Substitutions in an antibody Fv against a bacteriophage protein

The target is a bacteriophage protein, or possibly one domain of it: MRIITRKKPAFMELFQTGVLIRIAAVKTEDGGWRLFGVWRDKDIAVFVEAARGGIREWSGLDYLAGFVASCGISLWEVHNKTERQGPV

The starting antibody Fv is: VH: QITLKESGPTLVKPTQTLTLTCTFSGFPFNTGDVIISWIRQPPGKALEWLASIFGSDLKYNNPSLKSRLTVTKDTSKNQVVLTMTNMDPVDTATYYCARMLIEDDEIPGLDVWGQGTLVTVSS VL: DIQMTQSPSSLSTSVGDRVTITCRASQGIRKNLAWYQQKPGKAPKLLIYAASSLASGVASRFSGSGSGTDFTFTISSLQPEDVATYFCQQDVNVLLTFGQGTKLEIK

Co-folded model of the target and the binder:
Amino acid sequence: MRIITRKKPAFMELFQTGVLIRIAAVKTEDGGWRLFGVWRDKDIAVFVEAARGGIREWSGLDYLAGFVASCGISLWEVHNKTERQGPV
Amino acid sequence: QITLKESGPTLVKPTQTLTLTCTFSGFPFNTGDVIISWIRQPPGKALEWLASIFGSDLKYNNPSLKSRLTVTKDTSKNQVVLTMTNMDPVDTATYYCARMLIEDDEIPGLDVWGQGTLVTVSS
Amino acid sequence: DIQMTQSPSSLSTSVGDRVTITCRASQGIRKNLAWYQQKPGKAPKLLIYAASSLASGVASRFSGSGSGTDFTFTISSLQPEDVATYFCQQDVNVLLTFGQGTKLEIK
Repeated sequence: MRIITRKKPAFMELFQTGVLIRIAAVKTEDGGWRLFGVWRDKDIAVFVEAARGGIREWSGLDYLAGFVASCGISLWEVHNKTERQGPV
Repeated sequence: QITLKESGPTLVKPTQTLTLTCTFSGFPFNTGDVIISWIRQPPGKALEWLASIFGSDLKYNNPSLKSRLTVTKDTSKNQVVLTMTNMDPVDTATYYCARMLIEDDEIPGLDVWGQGTLVTVSS
Repeated sequence: DIQMTQSPSSLSTSVGDRVTITCRASQGIRKNLAWYQQKPGKAPKLLIYAASSLASGVASRFSGSGSGTDFTFTISSLQPEDVATYFCQQDVNVLLTFGQGTKLEIK
């Protein structure tokens, strides 16, 4: 699956226009959180991008829940298992 | 100009319900990137977090007090309201509202505070 | 919850001296730590966020460092207007907790 990033406004637009499905949070090795959606009918995962570049992380799930709510996302998954990642 | 101001009664009797209003201006309060928190400080003691509400209306209460606390917002009036039931003399404190604006990946701390309001709980 | 312990509880030193205050978290909080200044009868003022980032309009003599559980706040050269209580606060999650404070006085 190919991984790309989009900043908040672009991520919100992809969700709101029905492009993103299966919104999910994944826990990082250092205890933070990342958020992604799967691009409908493509083999692409879209992660939320940090303002300074790279994948955005939240230190707490409660902060992430605030962001998710602001995007109008009512159904999302939380994966507590840390995923192993090679270079992407 | 960003401001927050607490208002409400300064004297409350034991068992009564305290209602405090935080009136804010100078920023929108409609996204999950903005948080208003209620924090109290008993005279001469440490600050204690009470409750927070996100601009997206998500709410969190201090677990040690959660059954006593309700936080709500009225965006038409630029207000956040804290209700605390069953007041006791140990709840005598200065009550603050404060803002956190998350514009980046870093949590920026509480960058704007109200002046605080002293609430005395006494018979 | 996450307990924040400051040291020392009070400090008396001279104008121009370097001041160091430490803060320890009961569990790892990454760099999610802020430092505040509070003068009597006033609301707290944010000085440092994210362990080491200087808040807007804050003098450069204030600084912070650390990550994980051990954090340090420094005033490089104490000024008369720096007499206040200083405290740390963790914000790794929305359940904020504060240190008990360090009262700073000038000899």

The prefixes H: and L: mark the binder's heavy and light chains, and unprefixed residues belong to the target. Numbering runs sequentially along each chain. All structures and binding changes here are computational predictions, not experimental observations.

The site includes a helix bearing Asp62, Tyr63, Gly66, Ala69 and Ser70, loop residues from Ala50 to Gly60, and the nearby Lys8 and Asp30. Heavy-chain side chains pack against the helix, CDR-H3 reaches Arg52 and Arg56, and the CDR-L3 backbone supplies hydrogen bonds. Each round modifies the working design, the best so far, and is compared with it.

Round 1 tries L:D91N+L:V92Y+L:V94I. The original residues make backbone hydrogen bonds: L:Asp91 to Tyr63, L:Val92 to Ser59 and Gly60, and L:Val94 to Asp62. Predicted binding is reduced. L:Tyr92 rests against Ser59 but loses the Gly60 bond, and H:Asp104 loses its salt bridge to Arg52. Either loss may contribute.

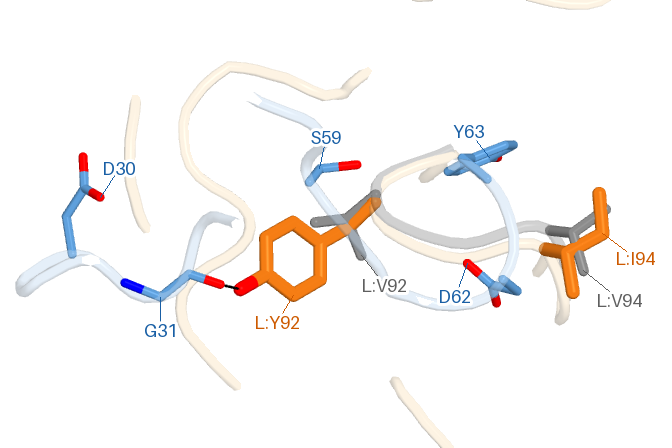
L:V92Y+L:V94I are shown near Ser59, Asp62 and Tyr63, with old side chains gray, new ones orange and target residues blue. Each close-up shows one of several predicted models, with close polar atoms joined by dashes; a bond that most other predictions lack is treated as absent in the text.

Round 2 tests H:S56G+H:M100G+H:P108I. H:Ser56 lies against Ala69, H:Met100 grazes Tyr63, and H:Pro108 has no lasting contact. Predicted affinity is lower. H:Gly56 only brushes the helix and H:Gly100 leaves the target, suggesting that the glycines remove useful packing or loosen their loops.

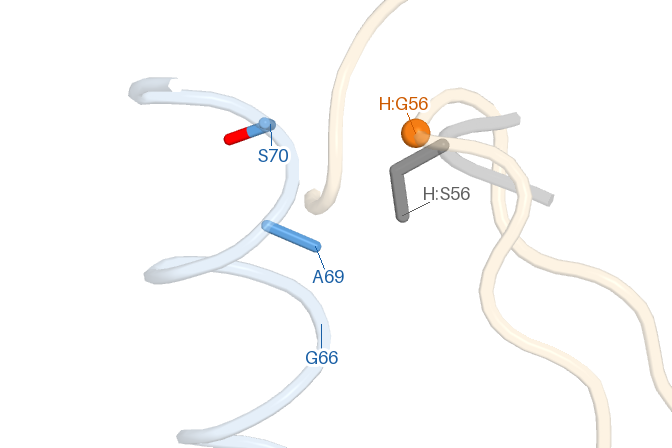
H:S56G is shown beside Gly66, Ala69 and Ser70.

In round 3, H:I102D replaces an isoleucine packed against Tyr63. Predicted binding is improved, and the substitution is kept. H:Asp102 forms a salt bridge with Arg56 and a backbone hydrogen bond to Lys8, while H:Met100 settles onto Tyr63. A carboxylate probably suits these basic neighbors better than a hydrocarbon, even though the H:Asp104 bridge to Arg52 is lost.

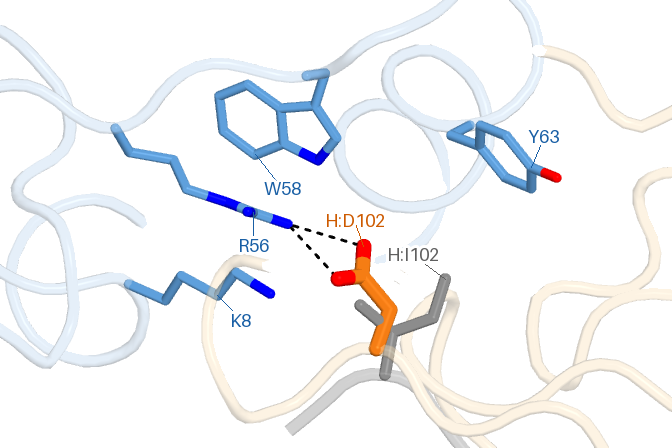
H:I102D is shown among Lys8, Arg56, Trp58 and Tyr63.

Round 4 makes H:D102I+H:E106Q+L:S53T. H:Asp102 engages Lys8 and Arg56, H:Glu106 skims Arg52 and Arg56, and L:Ser53 is off the interface. The variant has lower predicted affinity. H:Ile102 returns to Tyr63 and the other two make no stable contact, so losing the aspartate is the likeliest cause.

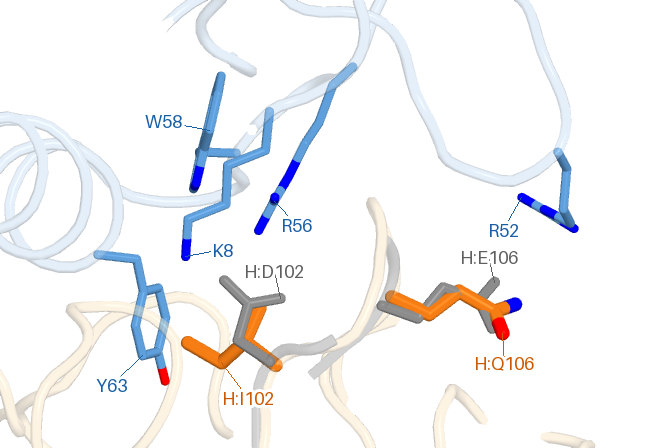
H:D102I+H:E106Q are shown with Lys8, Arg52, Arg56 and Tyr63.

Round 5, H:D102Q+L:R30T, replaces two salt-bridging residues: H:Asp102 pairs with Arg56, and L:Arg30 with Asp30 and Glu57. Predicted binding is reduced. H:Gln102 hydrogen-bonds to Arg56 and Tyr63, while L:Thr30 scarcely reaches Asp30. Neutral contacts apparently do not make up for the lost charge pairing.

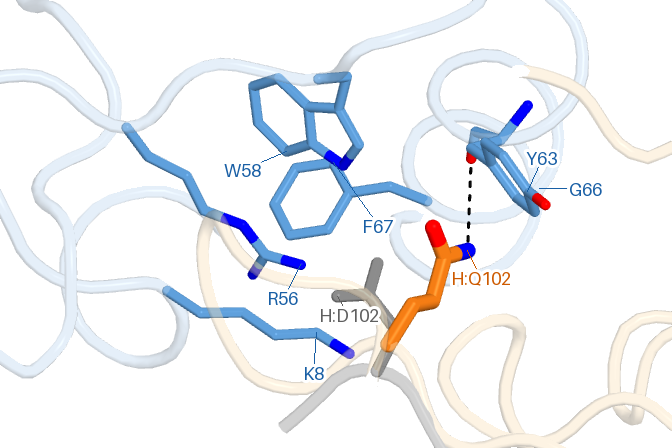
H:D102Q is shown near Lys8, Arg56 and Tyr63.

Round 6 alters CDR-H2 with H:F54Y+H:S56E+H:Y60L. H:Phe54 covers Tyr63 and Gly66, H:Ser56 now contacts Gly66, Ala69 and Ser70, and H:Tyr60 meets Asp62. Predicted affinity is much lower. The variant cannot be placed reliably on the target, so contacts cannot explain the loss.

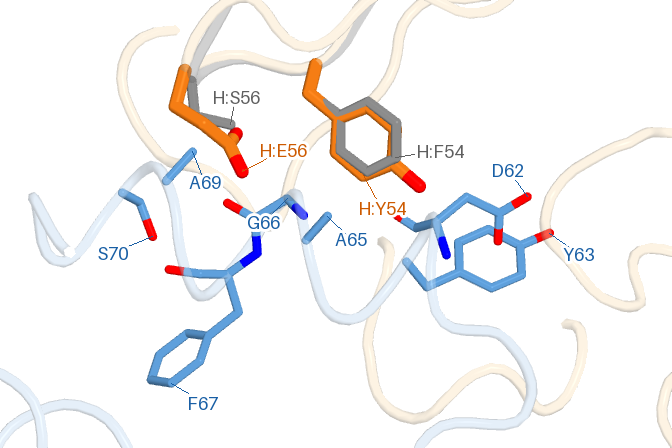
H:F54Y+H:S56E are laid onto the earlier design's pose beside Tyr63, Gly66, Ala69 and Ser70.

In round 7, H:I107M+L:N93W changes two neighbors of Tyr63, which H:Ile107 packs against and the L:Asn93 backbone hydrogen-bonds to. Predicted binding is sharply reduced, and no dependable arrangement emerges. Crowding around Tyr63 is one possible cause.

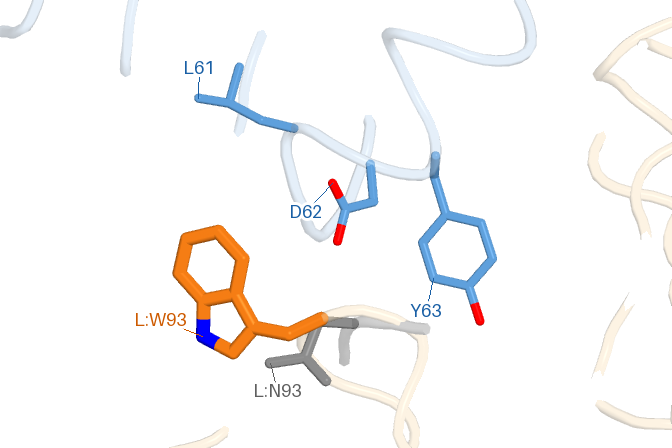
L:N93W is shown with Leu61, Asp62 and Tyr63.

Round 8 combines H:E106Q+H:P108I+L:D91N. H:Glu106 lightly touches Arg52 and Arg56, H:Pro108 lies clear, and the L:Asp91 backbone bonds to Tyr63. Predicted affinity is higher, and all three enter the working design. L:Asn91 keeps its bond, and neither new heavy-chain residue holds the target. Elsewhere, H:Gly32 bonds to Ser70, and H:Asp102 trades its hydrogen bond to Lys8 for a salt bridge. The benefit seems indirect and cannot be assigned to one substitution.

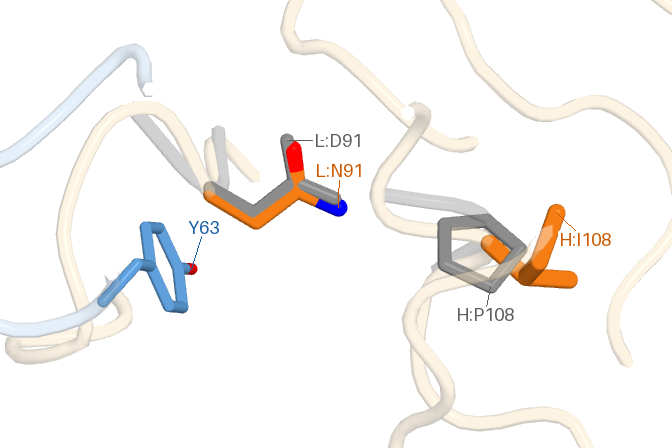
H:P108I+L:D91N are shown with Tyr63.

Round 9 introduces H:I107P+L:N32R+L:V94P. H:Ile107 and L:Val94 flank Tyr63, the L:Val94 backbone bonds to Asp62, and L:Asn32 grazes Ser59. The result is far lower predicted affinity, with no trustworthy placement. Proline lacks an amide hydrogen and restricts the backbone, so it could disrupt either loop, though the arginine may also contribute.

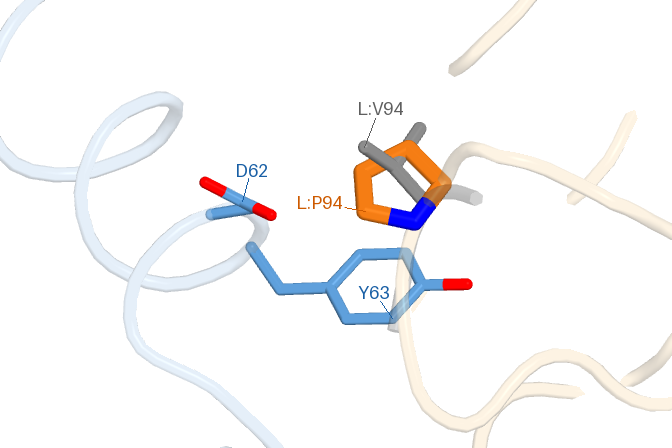
L:V94P is shown beside Asp62 and Tyr63.

Round 10 tests L:V94I alone, where valine bonds to Asp62 and packs against it and Tyr63. Predicted binding is essentially unchanged, and valine stays. Isoleucine makes the same contacts, so its extra carbon appears to add nothing.

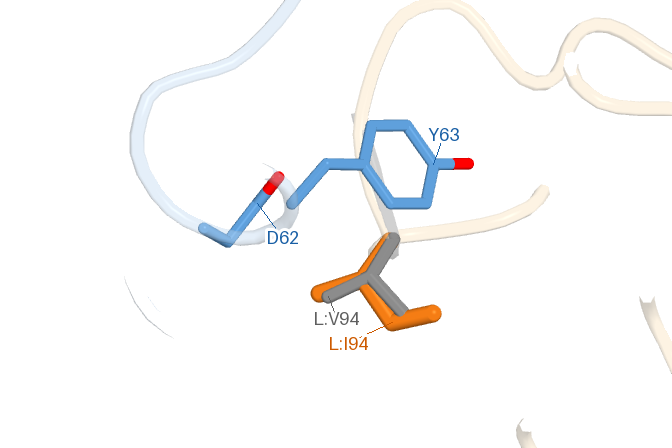
L:V94I is shown beside Asp62 and Tyr63.

Round 11 tries H:G55S+L:V92Y+L:V94I. H:Gly55 has no regular partner, L:Val92 bonds to Ser59 and Gly60, and L:Val94 meets Asp62 and Tyr63. Predicted binding is greatly reduced. L:Tyr92 again loses Gly60, and although H:Ser55 stays off the target, heavy-chain bonds to Gly66 and Ser70 disappear, as does the H:Asp33 bridge to Lys8. Since L:V94I alone is neutral, suspicion falls on the other two.

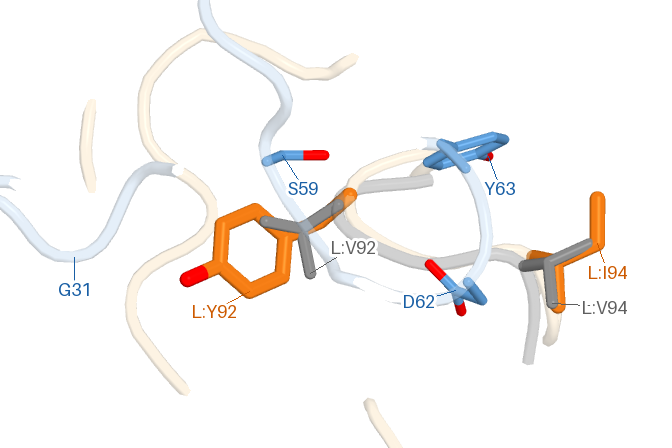
L:V92Y+L:V94I are shown with Gly31, Ser59, Asp62 and Tyr63.

Round 12 makes H:E103D+L:R30T. H:Glu103 has no persistent contact, while L:Arg30 pairs with Asp30 and Glu57. Predicted affinity is much higher, and both are carried forward. The new residues only brush Ala51 and Asp30, respectively, but neighboring contacts shift. H:Asp104 gains a salt bridge to Lys8 and a backbone bond with Ala51, and H:Asp105 leaves Arg56 and bonds to the Arg52 backbone. A better-seated CDR-H3 may explain the gain, though neither substitution is tested alone. In hindsight, the loss in round 5 probably comes from H:D102Q.

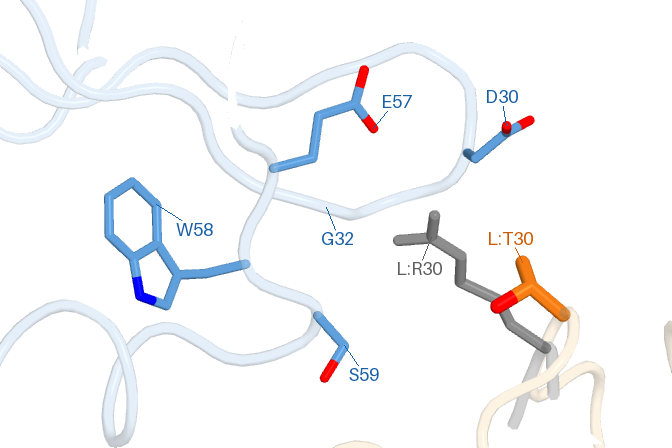
L:R30T is shown near Asp30, Glu57 and Ser59.

Round 13 applies H:D102I+L:N91D. H:Asp102 bridges Lys8 and Arg56, and the L:Asn91 backbone bonds to Tyr63. Predicted binding is strongly reduced. L:Asp91 keeps that bond, but H:Ile102 turns to Tyr63, and Lys8 also loses its bridges to H:Asp33 and H:Asp104. Together with round 3, this suggests that H:Asp102 anchors a network of charge pairs.

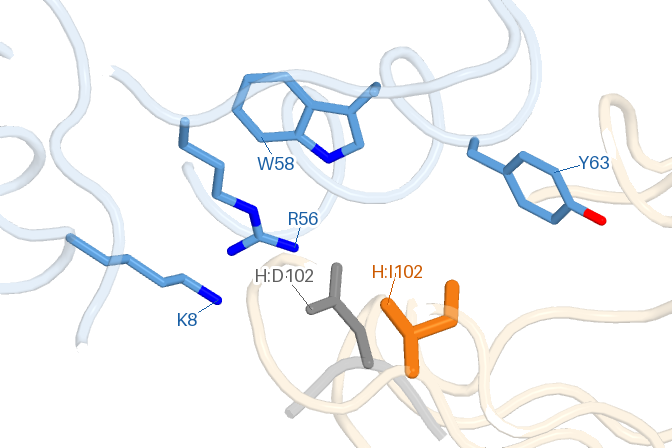
H:D102I is shown among Lys8, Arg56, Trp58 and Tyr63.

Round 14 tests H:D105L+L:N93T. H:Asp105 bonds to the backbones of Ala51 and Arg52 and pairs with the arginine's charge, while L:Asn93 bonds to Tyr63. Predicted affinity ends up far lower. H:Leu105 retains only packing against Arg52. L:Thr93 keeps its bond, although L:Val92 loses Gly60. The missing carboxylate is a likely cause, but it is not isolated.

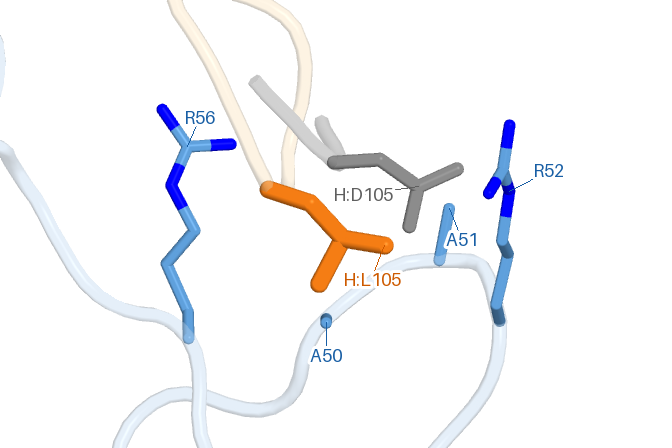
H:D105L is shown with Ala50, Ala51, Arg52 and Arg56.

In round 15, L:N93Y replaces the asparagine whose backbone bonds to Tyr63. Predicted affinity is about the same, so the working design stands. Tyrosine keeps the bond and adds packing against Gly60 and Asp62 without evident benefit. Bulk alone at this position therefore seems unlikely to explain round 7.

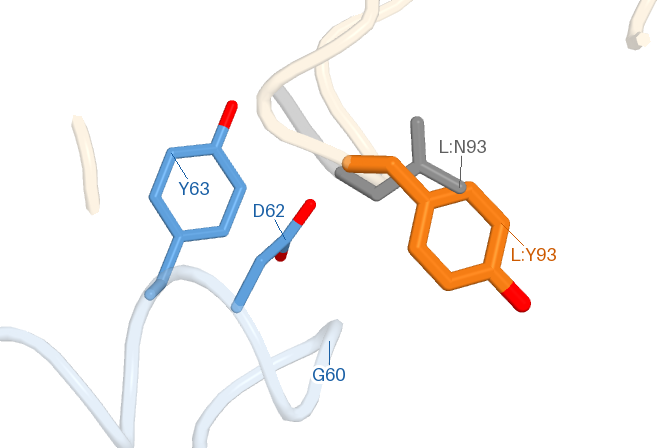
L:N93Y is shown beside Gly60, Asp62 and Tyr63.

Round 16 tries H:Y60H+L:V92H. H:Tyr60 leans on Asp62, and L:Val92 bonds to Ser59 and Gly60. Predicted binding is reduced. H:His60 still meets Asp62, but L:His92 loses Gly60 and L:Val94 loses its Asp62 bond. As with tyrosine, a ring replacing L:Val92 may displace the CDR-L3 backbone.

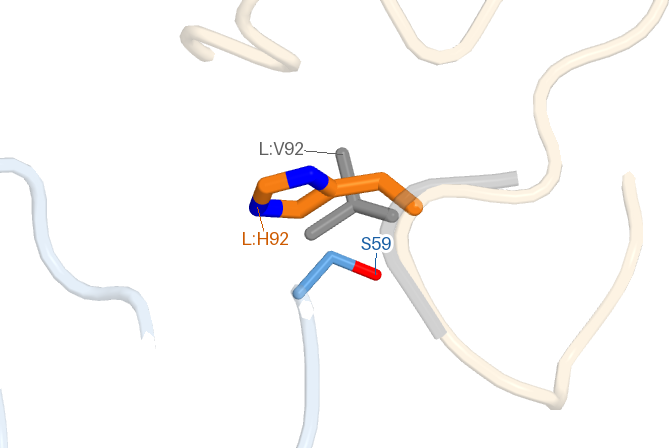
L:V92H is shown beside Ser59.

The best design is that of round 12, carrying H:I102D+H:E103D+H:E106Q+H:P108I+L:R30T+L:D91N. Its interface is modelled with confidence, and its predicted affinity is much higher than at the start.

Its sequence is: VH: QITLKESGPTLVKPTQTLTLTCTFSGFPFNTGDVIISWIRQPPGKALEWLASIFGSDLKYNNPSLKSRLTVTKDTSKNQVVLTMTNMDPVDTATYYCARMLDDDDQIIGLDVWGQGTLVTVSS VL: DIQMTQSPSSLSTSVGDRVTITCRASQGITKNLAWYQQKPGKAPKLLIYAASSLASGVASRFSGSGSGTDFTFTISSLQPEDVATYFCQQNVNVLLTFGQGTKLEIK

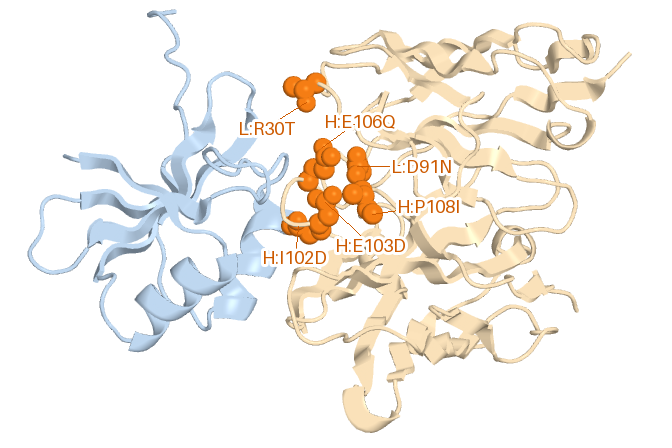
The whole final complex is shown with the target pale blue, the binder pale orange and the substituted side chains as orange spheres.

Against this target, the predictions favor an acidic CDR-H3 facing Lys8, Arg52 and Arg56. H:Asp102 has the clearest support, with H:Asp104, H:Asp105 and the CDR-H1 residue H:Asp33 completing the charge pairs. They also favor keeping hydrophobic side chains around Tyr63, from H:Ile35, H:Phe54, H:Met100 and H:Ile107, with the small H:Ser56 and the larger H:Leu58 and H:Tyr60 along the helix. The other retained substitutions are supported only as groups.

From L:Asn91 to L:Val94, CDR-L3 works mainly through its backbone, and the compact L:Val92 preserves the Gly60 bond. L:N93Y and L:V94I are tolerated without predicted gain. The predictions disfavor uncharged replacements for H:Asp102 or H:Asp105, rings in place of L:Val92, new prolines beside Tyr63 and extensive changes to CDR-H2, although most of these cautions rest on combined substitutions.